# Substitutions in an antibody Fv modelled against YhbY

The target is the bacterial ribosome assembly RNA-binding protein YhbY.

Target sequence (residues cited without a prefix): MLTPKQRKYLEKEAHEMTPTAFIGKNGLTATVVHAVVENIDKNELIKVKIQKDAPVDKREAAQKIAEASGAEIVRIIGGTIILFKPLKENSRFPLP

Starting Fv (heavy chain H: and light chain L:, each numbered sequentially): VH: EVKLEESGGGLVQPGGSMKLSCAASGFKYGPLIRDWVRQSPEKGLEWVAEIIPITPSSAIHYAESVKGRFTVSRDDSKSSVYLQMNSLRAEDTGIYYCSGGVLKYWGQGTLVTVSA VL: QVVLTQSPGIMSASPGEKVTITCSASSSVRSVYWFQQKPGTSPKLWIYSTSNLASGVPARFRGSGSGTSYSLTISRMEAEDAATYYCQQYSNDIYTFGGGTKLEIK

Backbone model:
């Protein structure tokens, strides 16, 4: 579980990032979940954008993709979910 | 460490039924994505089914060769998924693996033999 | 559905040789995953998302490719690398695997 200091660090690192996965009008589909898993295993820290027309509860969707990908939720803000899953070795995001 | 353990395999006659279990332990979250993958000398590795806990309920997909005969279910309180196999055929013979985290973690496999 | 064809089906390599195993897709795929399997054991994730080594995989392994053409390369063969390697892709809610390449040590 992320400490407040670690969470603040990751939020700062994610600030300039562009979303790499999207939840659209078809909701949280298997394709979206697979994209999230692939992206976070590669990039460790990602943003997932929930489009306005997505028929999902954003907190529930965030919880489900975090569980399915083994990631931590850094923050949910507006329509954006920030997820973190560090590489075991040589992480690009050494936690304070 | 994440561990997956399959059980329930054995010998069954064509047309019979069998239920496989996959228990998960050593991970942080309960509903991990699970896949059933089978292996035979004739066909190699063959994906069977996947269960993903997504909105509003789980997304479950099956290989065409097993649709209508196999059913995946889950019991999150036991961190387990199940594969109910009905109307079994000789071509269903193989080692059945449970895999988690989109084929990242693998159990040891359980042998299913469908033979007269 | 996408068919993955691996080549060669079986090959041998001496210690220190460069090894290349190919995986050809019947239509373009986003990425390919590779699995290593030794007799009597389960498959192990070896390379994910085309080019990323799984934890504990030696640096002599490399994955590459795009579109319909992918490869796994071992820069210098070692005895412990003898195994069967499978490629795999995911599209349209299903997975498909290649037929495998059995790599033997001379």
């Amino acid at each position: 579980m992320l400490t407040p200091k670690q969470r603040k660090y990751l939020e700062k690192e994610a600030h300039e990032m562009t979303p790499t996965a999207f939840i659209g009008k078809n909701g949280l589909t298997a394709t979206v979940v697979h994209a999230v898993v692939e992206n976070i295993d590669k990039n460790e820290l990602i943003k997932v954008k929930i489009q306005k027309d997505a028929p999902v509860d954003k907190r529930e969707a965030a919880q489900k993709i975090a569980e399915a990908s083994g990631a931590e939720i850094v923050r949910i803000i507006g329509g954006t979910i920030i997820l973190f899953k560090p590489l075991k070795e040589n992480s690009r995001f050494p936690l304070p | 460490e994440v561990k997956l353990e399959e059980s329930g395999g054995g010998l069954v006659q064509p047309g019979g039924s069998m239920k496989l279990s996959c228990a998960a332990s050593g991970f942080k979250y309960g509903p991990l994505i699970r896949d059933w993958v089978r292996q035979s000398p004739e066909k190699g590795l063959e994906w069977v089914a996947e269960i993903i806990p997504i909105t509003p309920s789980s997304a479950i997909h099956y290989a065409e060769s097993v649709k209508g005969r196999f059913t995946v279910s889950r019991d999150d309180s036991k961190s387990s998924v199940y594969l109910q196999m009905n109307s079994l055929r000789a071509e269903d013979t193989g080692i059945y693996y449970c895999s988690g985290g989109v084929l990242k973690y693998w159990g040891q496999g359980t042998l299913v033999t469908v033979s007269a | 559905q996408v068919v993955l064809t691996q080549s060669p089906g079986i090959m041998s390599a001496s210690p220190g040789e460069k090894v290349t195993i190919t995986c050809s897709a019947s239509s373009s795929v986003r990425s390919v995953y590779w699995f290593q399997q030794k007799p009597g054991t389960s498959p192990k994730l070896w390379i994910y998302s085309t080019s990323n080594l799984a934890s504990g995989v030696p640096a002599r392994f490399r994955g590459s490719g795009s579109g319909t053409s992918y490869s796994l390369t071992i820069s210098r063969m070692e005895a412990e690398d003898a195994a069967t390697y499978y490629c795999q892709q995911y599209s349209n809610d299903i997975y498909t695997f290649g037929g495998g390449t059995k790599l033997e040590i001379k």

All structures and binding outcomes described here are computed, and none has been measured.

## 1. L:S49L + L:Y90R

With L:S49L + L:Y90R, predicted affinity falls sharply. In the parent sequence, L:Ser49 in CDR-L2 hydrogen-bonds to Glu38 and L:Tyr90 in CDR-L3 rests against His34, both on a target helix. Leucine cannot replace the hydroxyl, and arginine exchanges an aromatic ring for a flexible charged group. Either could be costly, but the variant yields no reliable structure to inspect.

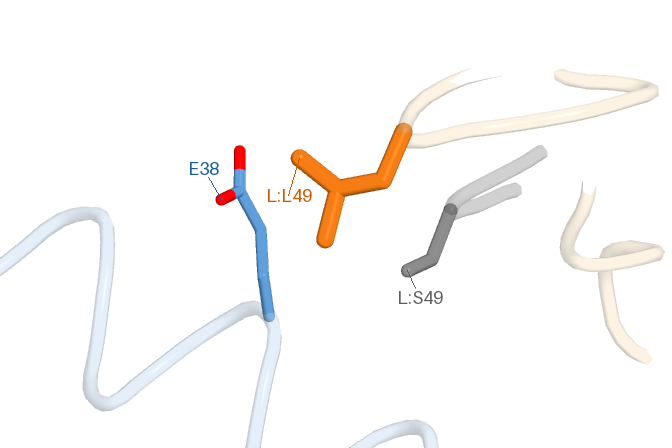
L:S49L beside Glu38, with the old side chain gray, the new one orange and the target residue blue. Dashes in these pictures mark polar contacts in a single prediction; a bond that most other predictions lack is treated as absent in the text.

## 2. L:S31R + L:Y90N

The predicted effect of L:S31R + L:Y90N is strongly negative. L:Ser31 in CDR-L1 supplies another hydrogen bond to Glu38. Arginine complements that charge but may be too long for the site, while asparagine offers His34 less surface than tyrosine. The Fv cannot be placed with confidence, so these explanations remain tentative.

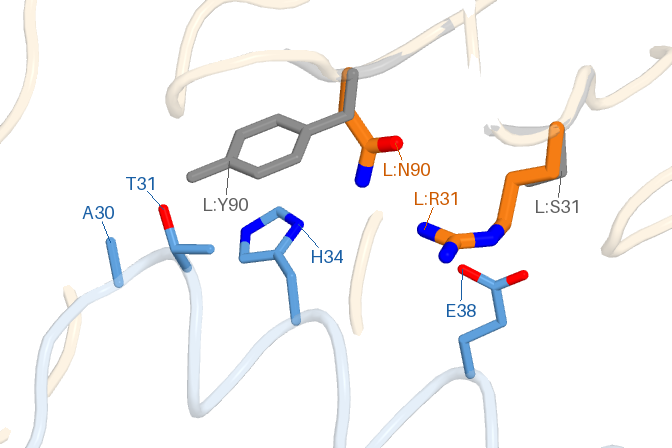
L:S31R + L:Y90N near Ala30, Thr31, His34 and Glu38, with the variant laid onto the earlier pose.

## 3. H:T55V + H:G101R

H:T55V + H:G101R raises predicted affinity, and this design becomes the parent sequence. In CDR-H2, H:Thr55 only grazes Lys64, whereas the similarly sized but nonpolar valine settles against Leu28, Val56, Glu60 and Ala61. The backbones of H:Pro56 and H:Ser57 also gain hydrogen bonds to Lys64. In CDR-H3, H:Gly101 scarcely reaches Val37, while arginine meets Ser69, albeit near the like charge of Lys85. Either substitution could account for the gain.

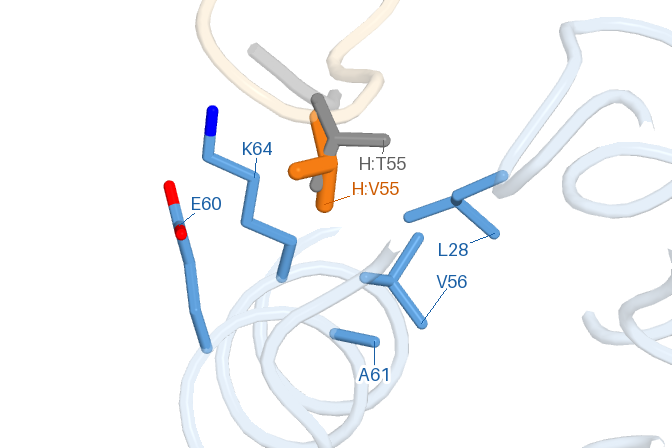
H:T55V with Leu28, Val56, Glu60, Ala61 and Lys64.

## 4. H:L32P + H:E50I

For H:L32P + H:E50I, predicted affinity falls. H:Leu32 in CDR-H1 lies against Glu67, but proline makes no lasting contact. In CDR-H2, isoleucine gives up the hydrogen bond from H:Glu50 to His34 and merely brushes Ala30. The Fv shifts, and new light-chain contacts with Thr31 and Glu38 apparently fail to compensate.

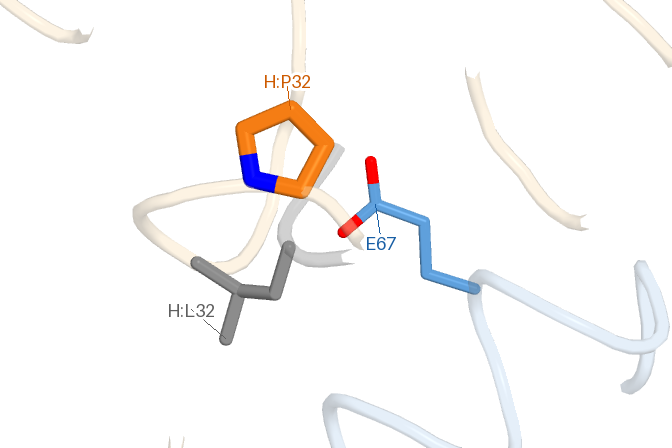
H:L32P near Glu67, with the old binder laid onto the new pose.

## 5. H:I33L + L:Y90T

H:I33L + L:Y90T has a large negative predicted effect. In the parent sequence, H:Ile33 in CDR-H1 fits against the nonpolar Val33 and Ala68, and L:Tyr90 against His34. No dependable pose emerges for the variant. Leucine is the more conservative substitution, so suspicion falls on the missing tyrosine ring, although altered branching at H:33 could also matter.

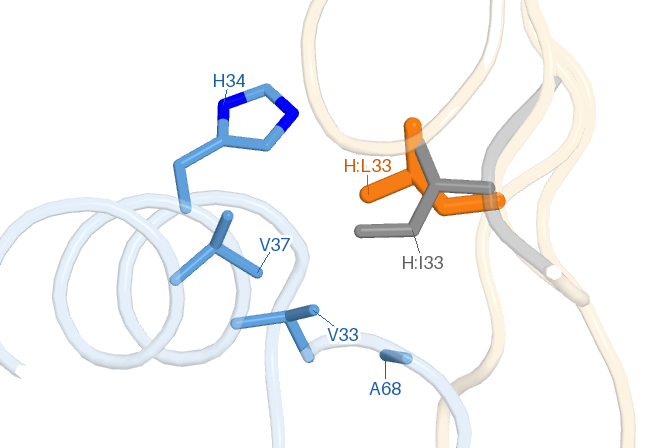
H:I33L among Val33, His34, Val37 and Ala68.

## 6. H:V102Q + L:Y95N

After H:V102Q + L:Y95N, predicted affinity falls steeply. Glutamine keeps the contacts that H:Val102 in CDR-H3 makes with His34 and Val37, and adds a hydrogen bond to His34. In CDR-L3, however, asparagine loses both the packing and the hydrogen bond of L:Tyr95 with that histidine. H:Val55 also leaves Leu28 and Ala61. The new bond seems a poor exchange for these losses.

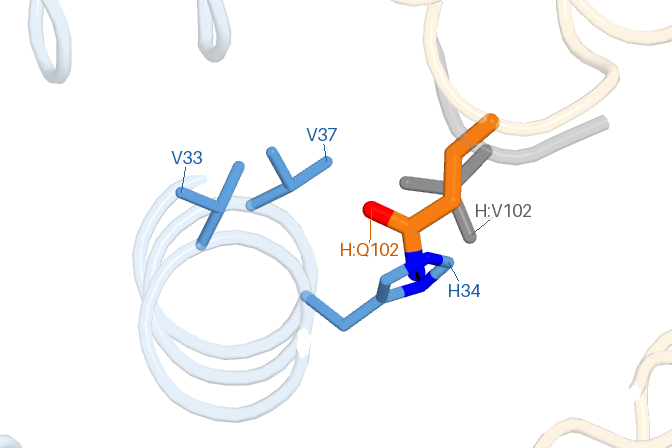
H:V102Q beside Val33, His34 and Val37.

## 7. H:I52F + H:V102I

H:I52F + H:V102I leaves predicted affinity about level, and the parent sequence is retained. Phenylalanine in CDR-H2 preserves the contacts of H:Ile52 with Ala30 and Val33 and extends to His34. H:Ile102 meets His34 and Val37 as valine does. Contacts gained by H:Ile54 may be offset by losses elsewhere, including the salt bridge from H:Lys28 to Glu72.

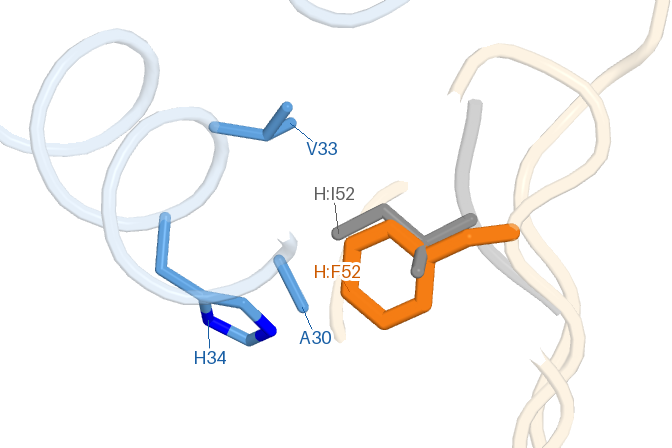
H:I52F with Ala30, Val33 and His34.

## 8. H:I33F + H:E50Q

The pair H:I33F + H:E50Q brings a large fall in predicted affinity. H:Phe33 adds His34 to the isoleucine's contacts with Val33 and Ala68, but H:Gln50 loses the glutamate's hydrogen bond and only skims Ala30 and His34. The Fv moves, and H:Ile52 parts from Val33. The bulky ring may displace its neighbours, or His34 may prefer a charged acceptor to an amide.

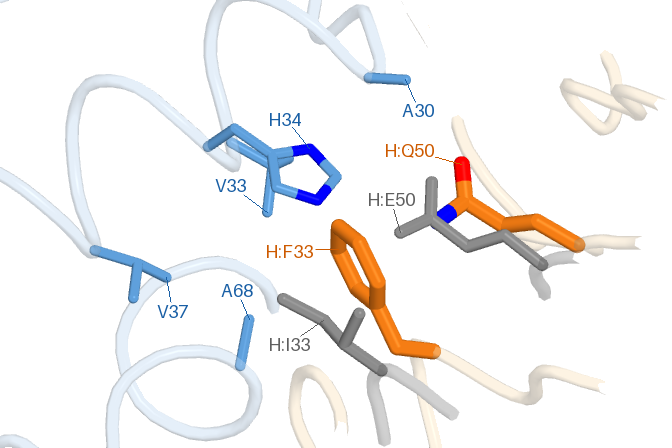
H:I33F + H:E50Q near Ala30, Val33, His34, Val37 and Ala68.

## 9. H:P56W + H:R101Y

The predicted effect of H:P56W + H:R101Y is severely negative. The backbone hydrogen bond from H:Pro56 to Lys64 disappears, and tryptophan hardly reaches the target's Pro55. H:Tyr101 trades the arginine's packing against Ser69 for glancing contacts with Glu67, Ala68 and Gly70. H:Ile54 and H:Val55 lose contacts too, suggesting that proline helps hold CDR-H2 in shape.

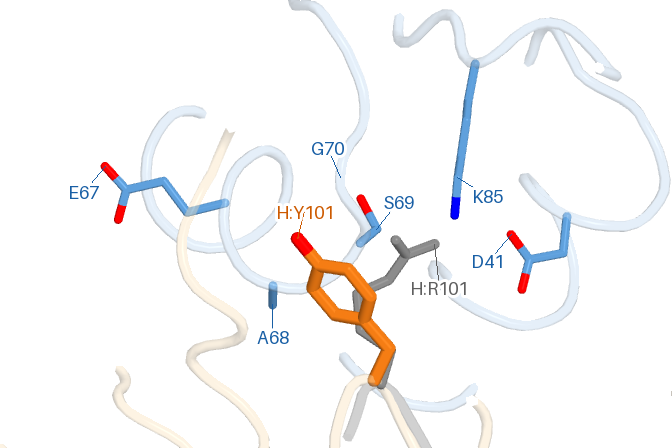
H:R101Y with Asp41, Glu67, Ala68, Ser69, Gly70 and Lys85.

## 10. H:L32A + H:V102M

With H:L32A + H:V102M, predicted affinity rises, and both substitutions enter the parent sequence. The small H:Ala32 sits against Ala68, whereas leucine meets Glu67. H:Met102 retains the valine's partners, His34 and Val37, and its flexible chain may fit them more closely. Although CDR-H2 sheds some contacts, Glu38 regains a hydrogen bond from L:Ser31 and gains packing from L:Tyr33, so part of the benefit may be indirect.

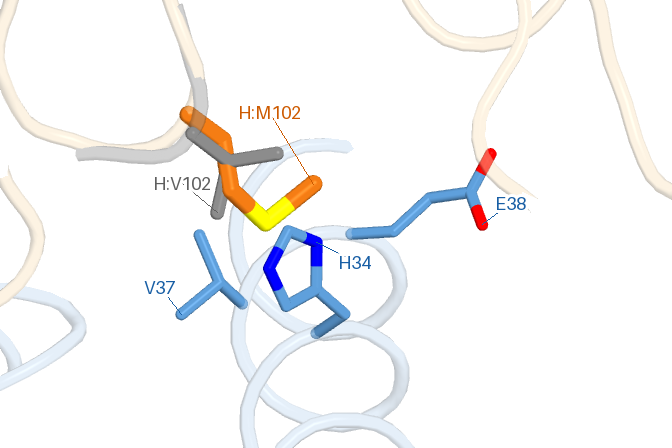
H:V102M beside His34, Val37 and Glu38.

## 11. H:Y29D + L:Y90S

H:Y29D + L:Y90S sharply lowers predicted affinity. H:Tyr29 in CDR-H1 lies over Glu67 and Gly70, but aspartate only approaches Gly70 and Lys85. L:Ser90 abandons His34 for a marginal contact with Glu38, and the pose shifts. An acid near Glu67 may be unfavorable, and removal of L:Tyr90 again accompanies a large predicted loss.

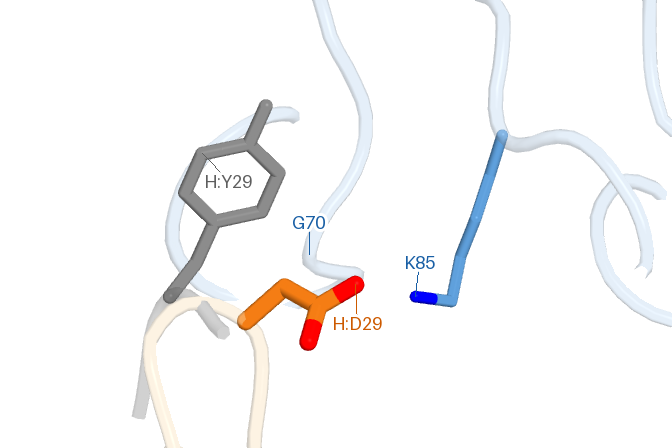
H:Y29D near Gly70 and Lys85, with the old binder laid onto the new pose.

## 12. H:Y29K + H:P53R

The predicted effect of H:Y29K + H:P53R is positive, making this the new parent sequence. Lysine surrenders the tyrosine's packing and just reaches Glu67, so a ring at H:29 appears dispensable. H:Pro53 in CDR-H2 has no stable target contact, whereas arginine forms a salt bridge with Glu67. H:Arg101 gains a salt bridge to Asp41 and a hydrogen bond to the Ser69 backbone, while H:Lys28 releases Glu72. Better charge pairing overall is a plausible explanation.

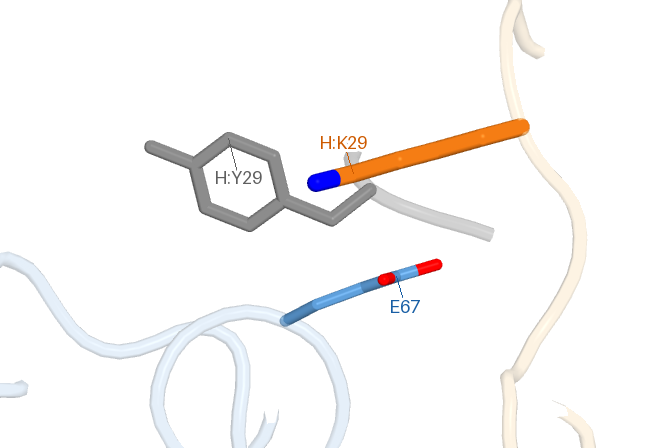
H:Y29K near Glu67, with the old binder laid onto the new pose.

## 13. L:S31F + L:D93E

For L:S31F + L:D93E, predicted affinity falls a long way. Phenylalanine contacts Glu38 and Lys42 but cannot reproduce the serine's hydrogen bond to Glu38. In CDR-L3, lengthening L:Asp93 to glutamate preserves the charge yet loses a hydrogen bond to Thr31. The Fv shifts, also breaking the bonds from L:Ser49 to Glu38 and from framework residue L:Tyr48 to the Asp41 backbone. This polar network seems to leave little room for larger residues.

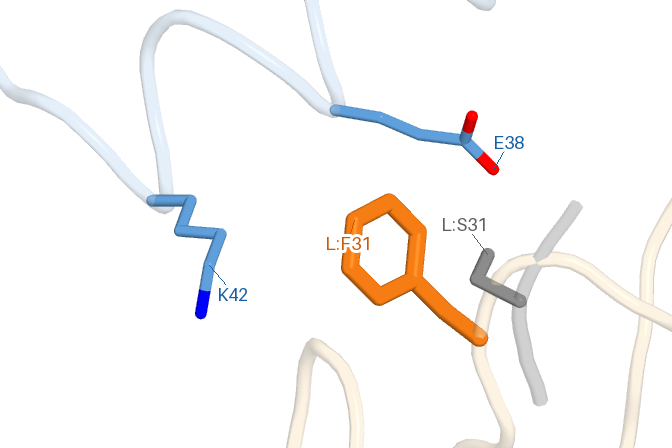
L:S31F with Glu38 and Lys42.

## 14. L:Y33H + L:S49T

L:Y33H + L:S49T has a negative predicted effect. L:Tyr33 in CDR-L1 rests on Glu38, which the shorter histidine scarcely reaches. L:Thr49 still touches Glu38 but loses the serine's hydrogen bond to it and its contact with Lys42, perhaps because the added methyl group misaligns the hydroxyl. Both substitutions thus reduce contact with the same glutamate.

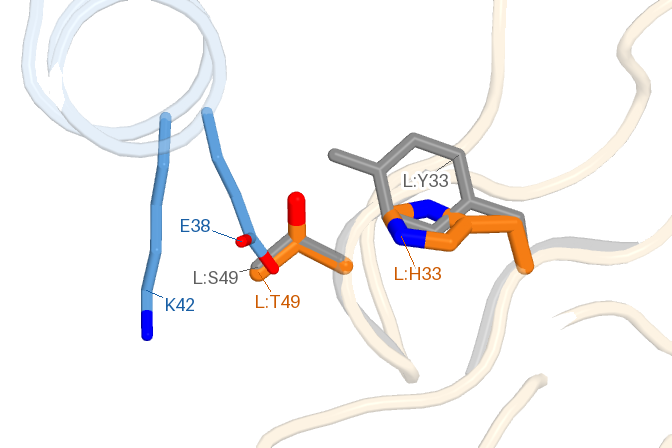
L:Y33H + L:S49T beside Glu38 and Lys42.

## 15. H:E50W + H:R53M

After H:E50W + H:R53M, predicted affinity falls. Tryptophan covers Ala30 and His34 but forfeits the glutamate's hydrogen bond, and methionine loses the arginine's salt bridge without finding another partner. H:Lys29 pairs with Glu67 instead, while L:Ser49 detaches from Glu38. The added nonpolar surface does not appear to repay the polar contacts lost.

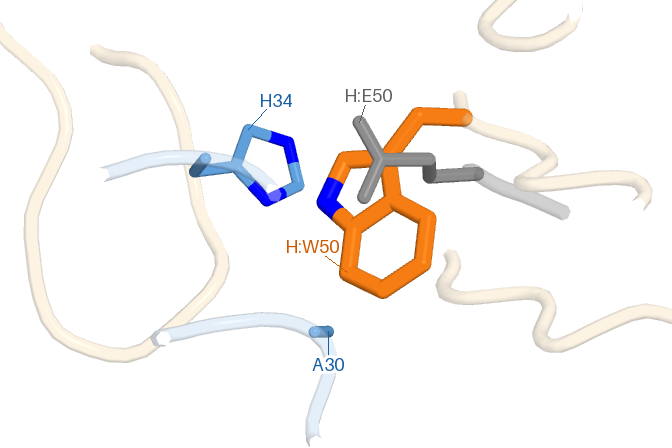
H:E50W with Ala30 and His34.

## 16. H:V55I + H:M102L

The predicted effect of H:V55I + H:M102L is roughly neutral, so the parent sequence stands. H:Val55 now lies against Thr29, and isoleucine extends that contact to Ala30 and Val33. H:Leu102 keeps the methionine's contacts with His34 and Val37 and adds Glu38. Both sites seem to accept related hydrophobic residues, though the extra contact brings no evident gain.

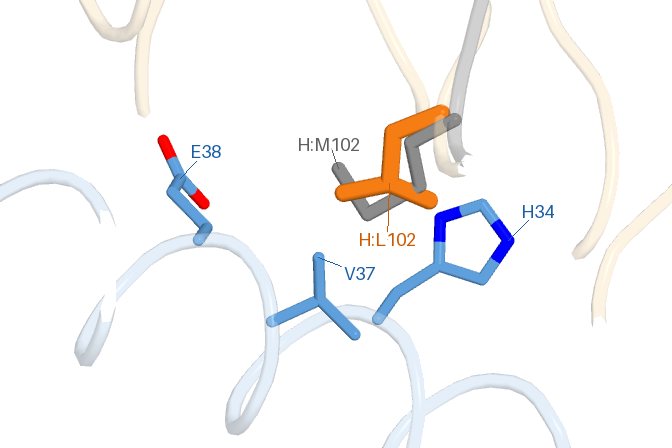
H:M102L beside His34, Val37 and Glu38.

## The best design and what the predictions favor

Design 12 is the best overall, with a confidently modelled interface and a predicted affinity far above that of the starting Fv. It carries H:Y29K + H:L32A + H:P53R + H:T55V + H:G101R + H:V102M.

Final sequence: VH: EVKLEESGGGLVQPGGSMKLSCAASGFKKGPAIRDWVRQSPEKGLEWVAEIIRIVPSSAIHYAESVKGRFTVSRDDSKSSVYLQMNSLRAEDTGIYYCSGRMLKYWGQGTLVTVSA VL: QVVLTQSPGIMSASPGEKVTITCSASSSVRSVYWFQQKPGTSPKLWIYSTSNLASGVPARFRGSGSGTSYSLTISRMEAEDAATYYCQQYSNDIYTFGGGTKLEIK

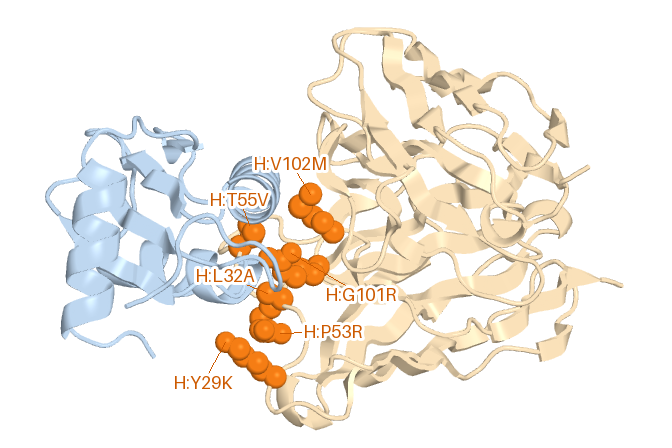
The whole final complex, with the target pale blue, the binder pale orange and side chains that differ from the start as orange spheres.

Because every design changes two positions, preferences at individual sites are inferences. The predictions favor surrounding His34 with the acid H:Glu50 and the aromatic hydrogen-bonding residues L:Tyr90 and L:Tyr95. At Glu38 they favor the small hydroxyl side chains of L:Ser31 and L:Ser49, supported by L:Tyr33. L:Asp93 and L:Tyr48 extend this polar network to Thr31 and Asp41.

On the nonpolar surface around Ala30, Val33, Val37 and Ala68, the favored residues are a small alanine at H:32, isoleucines at H:33, H:52 and H:54, and methionine or a similar hydrophobic residue at H:102. Valine or isoleucine at H:55, followed by H:Pro56, suits the loop bearing Leu28 and Thr29. Arginines at H:53 and H:101 complement Glu67 and Asp41.

The predictions disfavor removing the CDR-L3 tyrosines, neutralizing H:Glu50, enlarging the serines facing Glu38, and placing aromatic rings at H:33, H:56 or H:101. They favor refining heavy-chain packing and charge while preserving the hydrogen bonds to His34 and Glu38.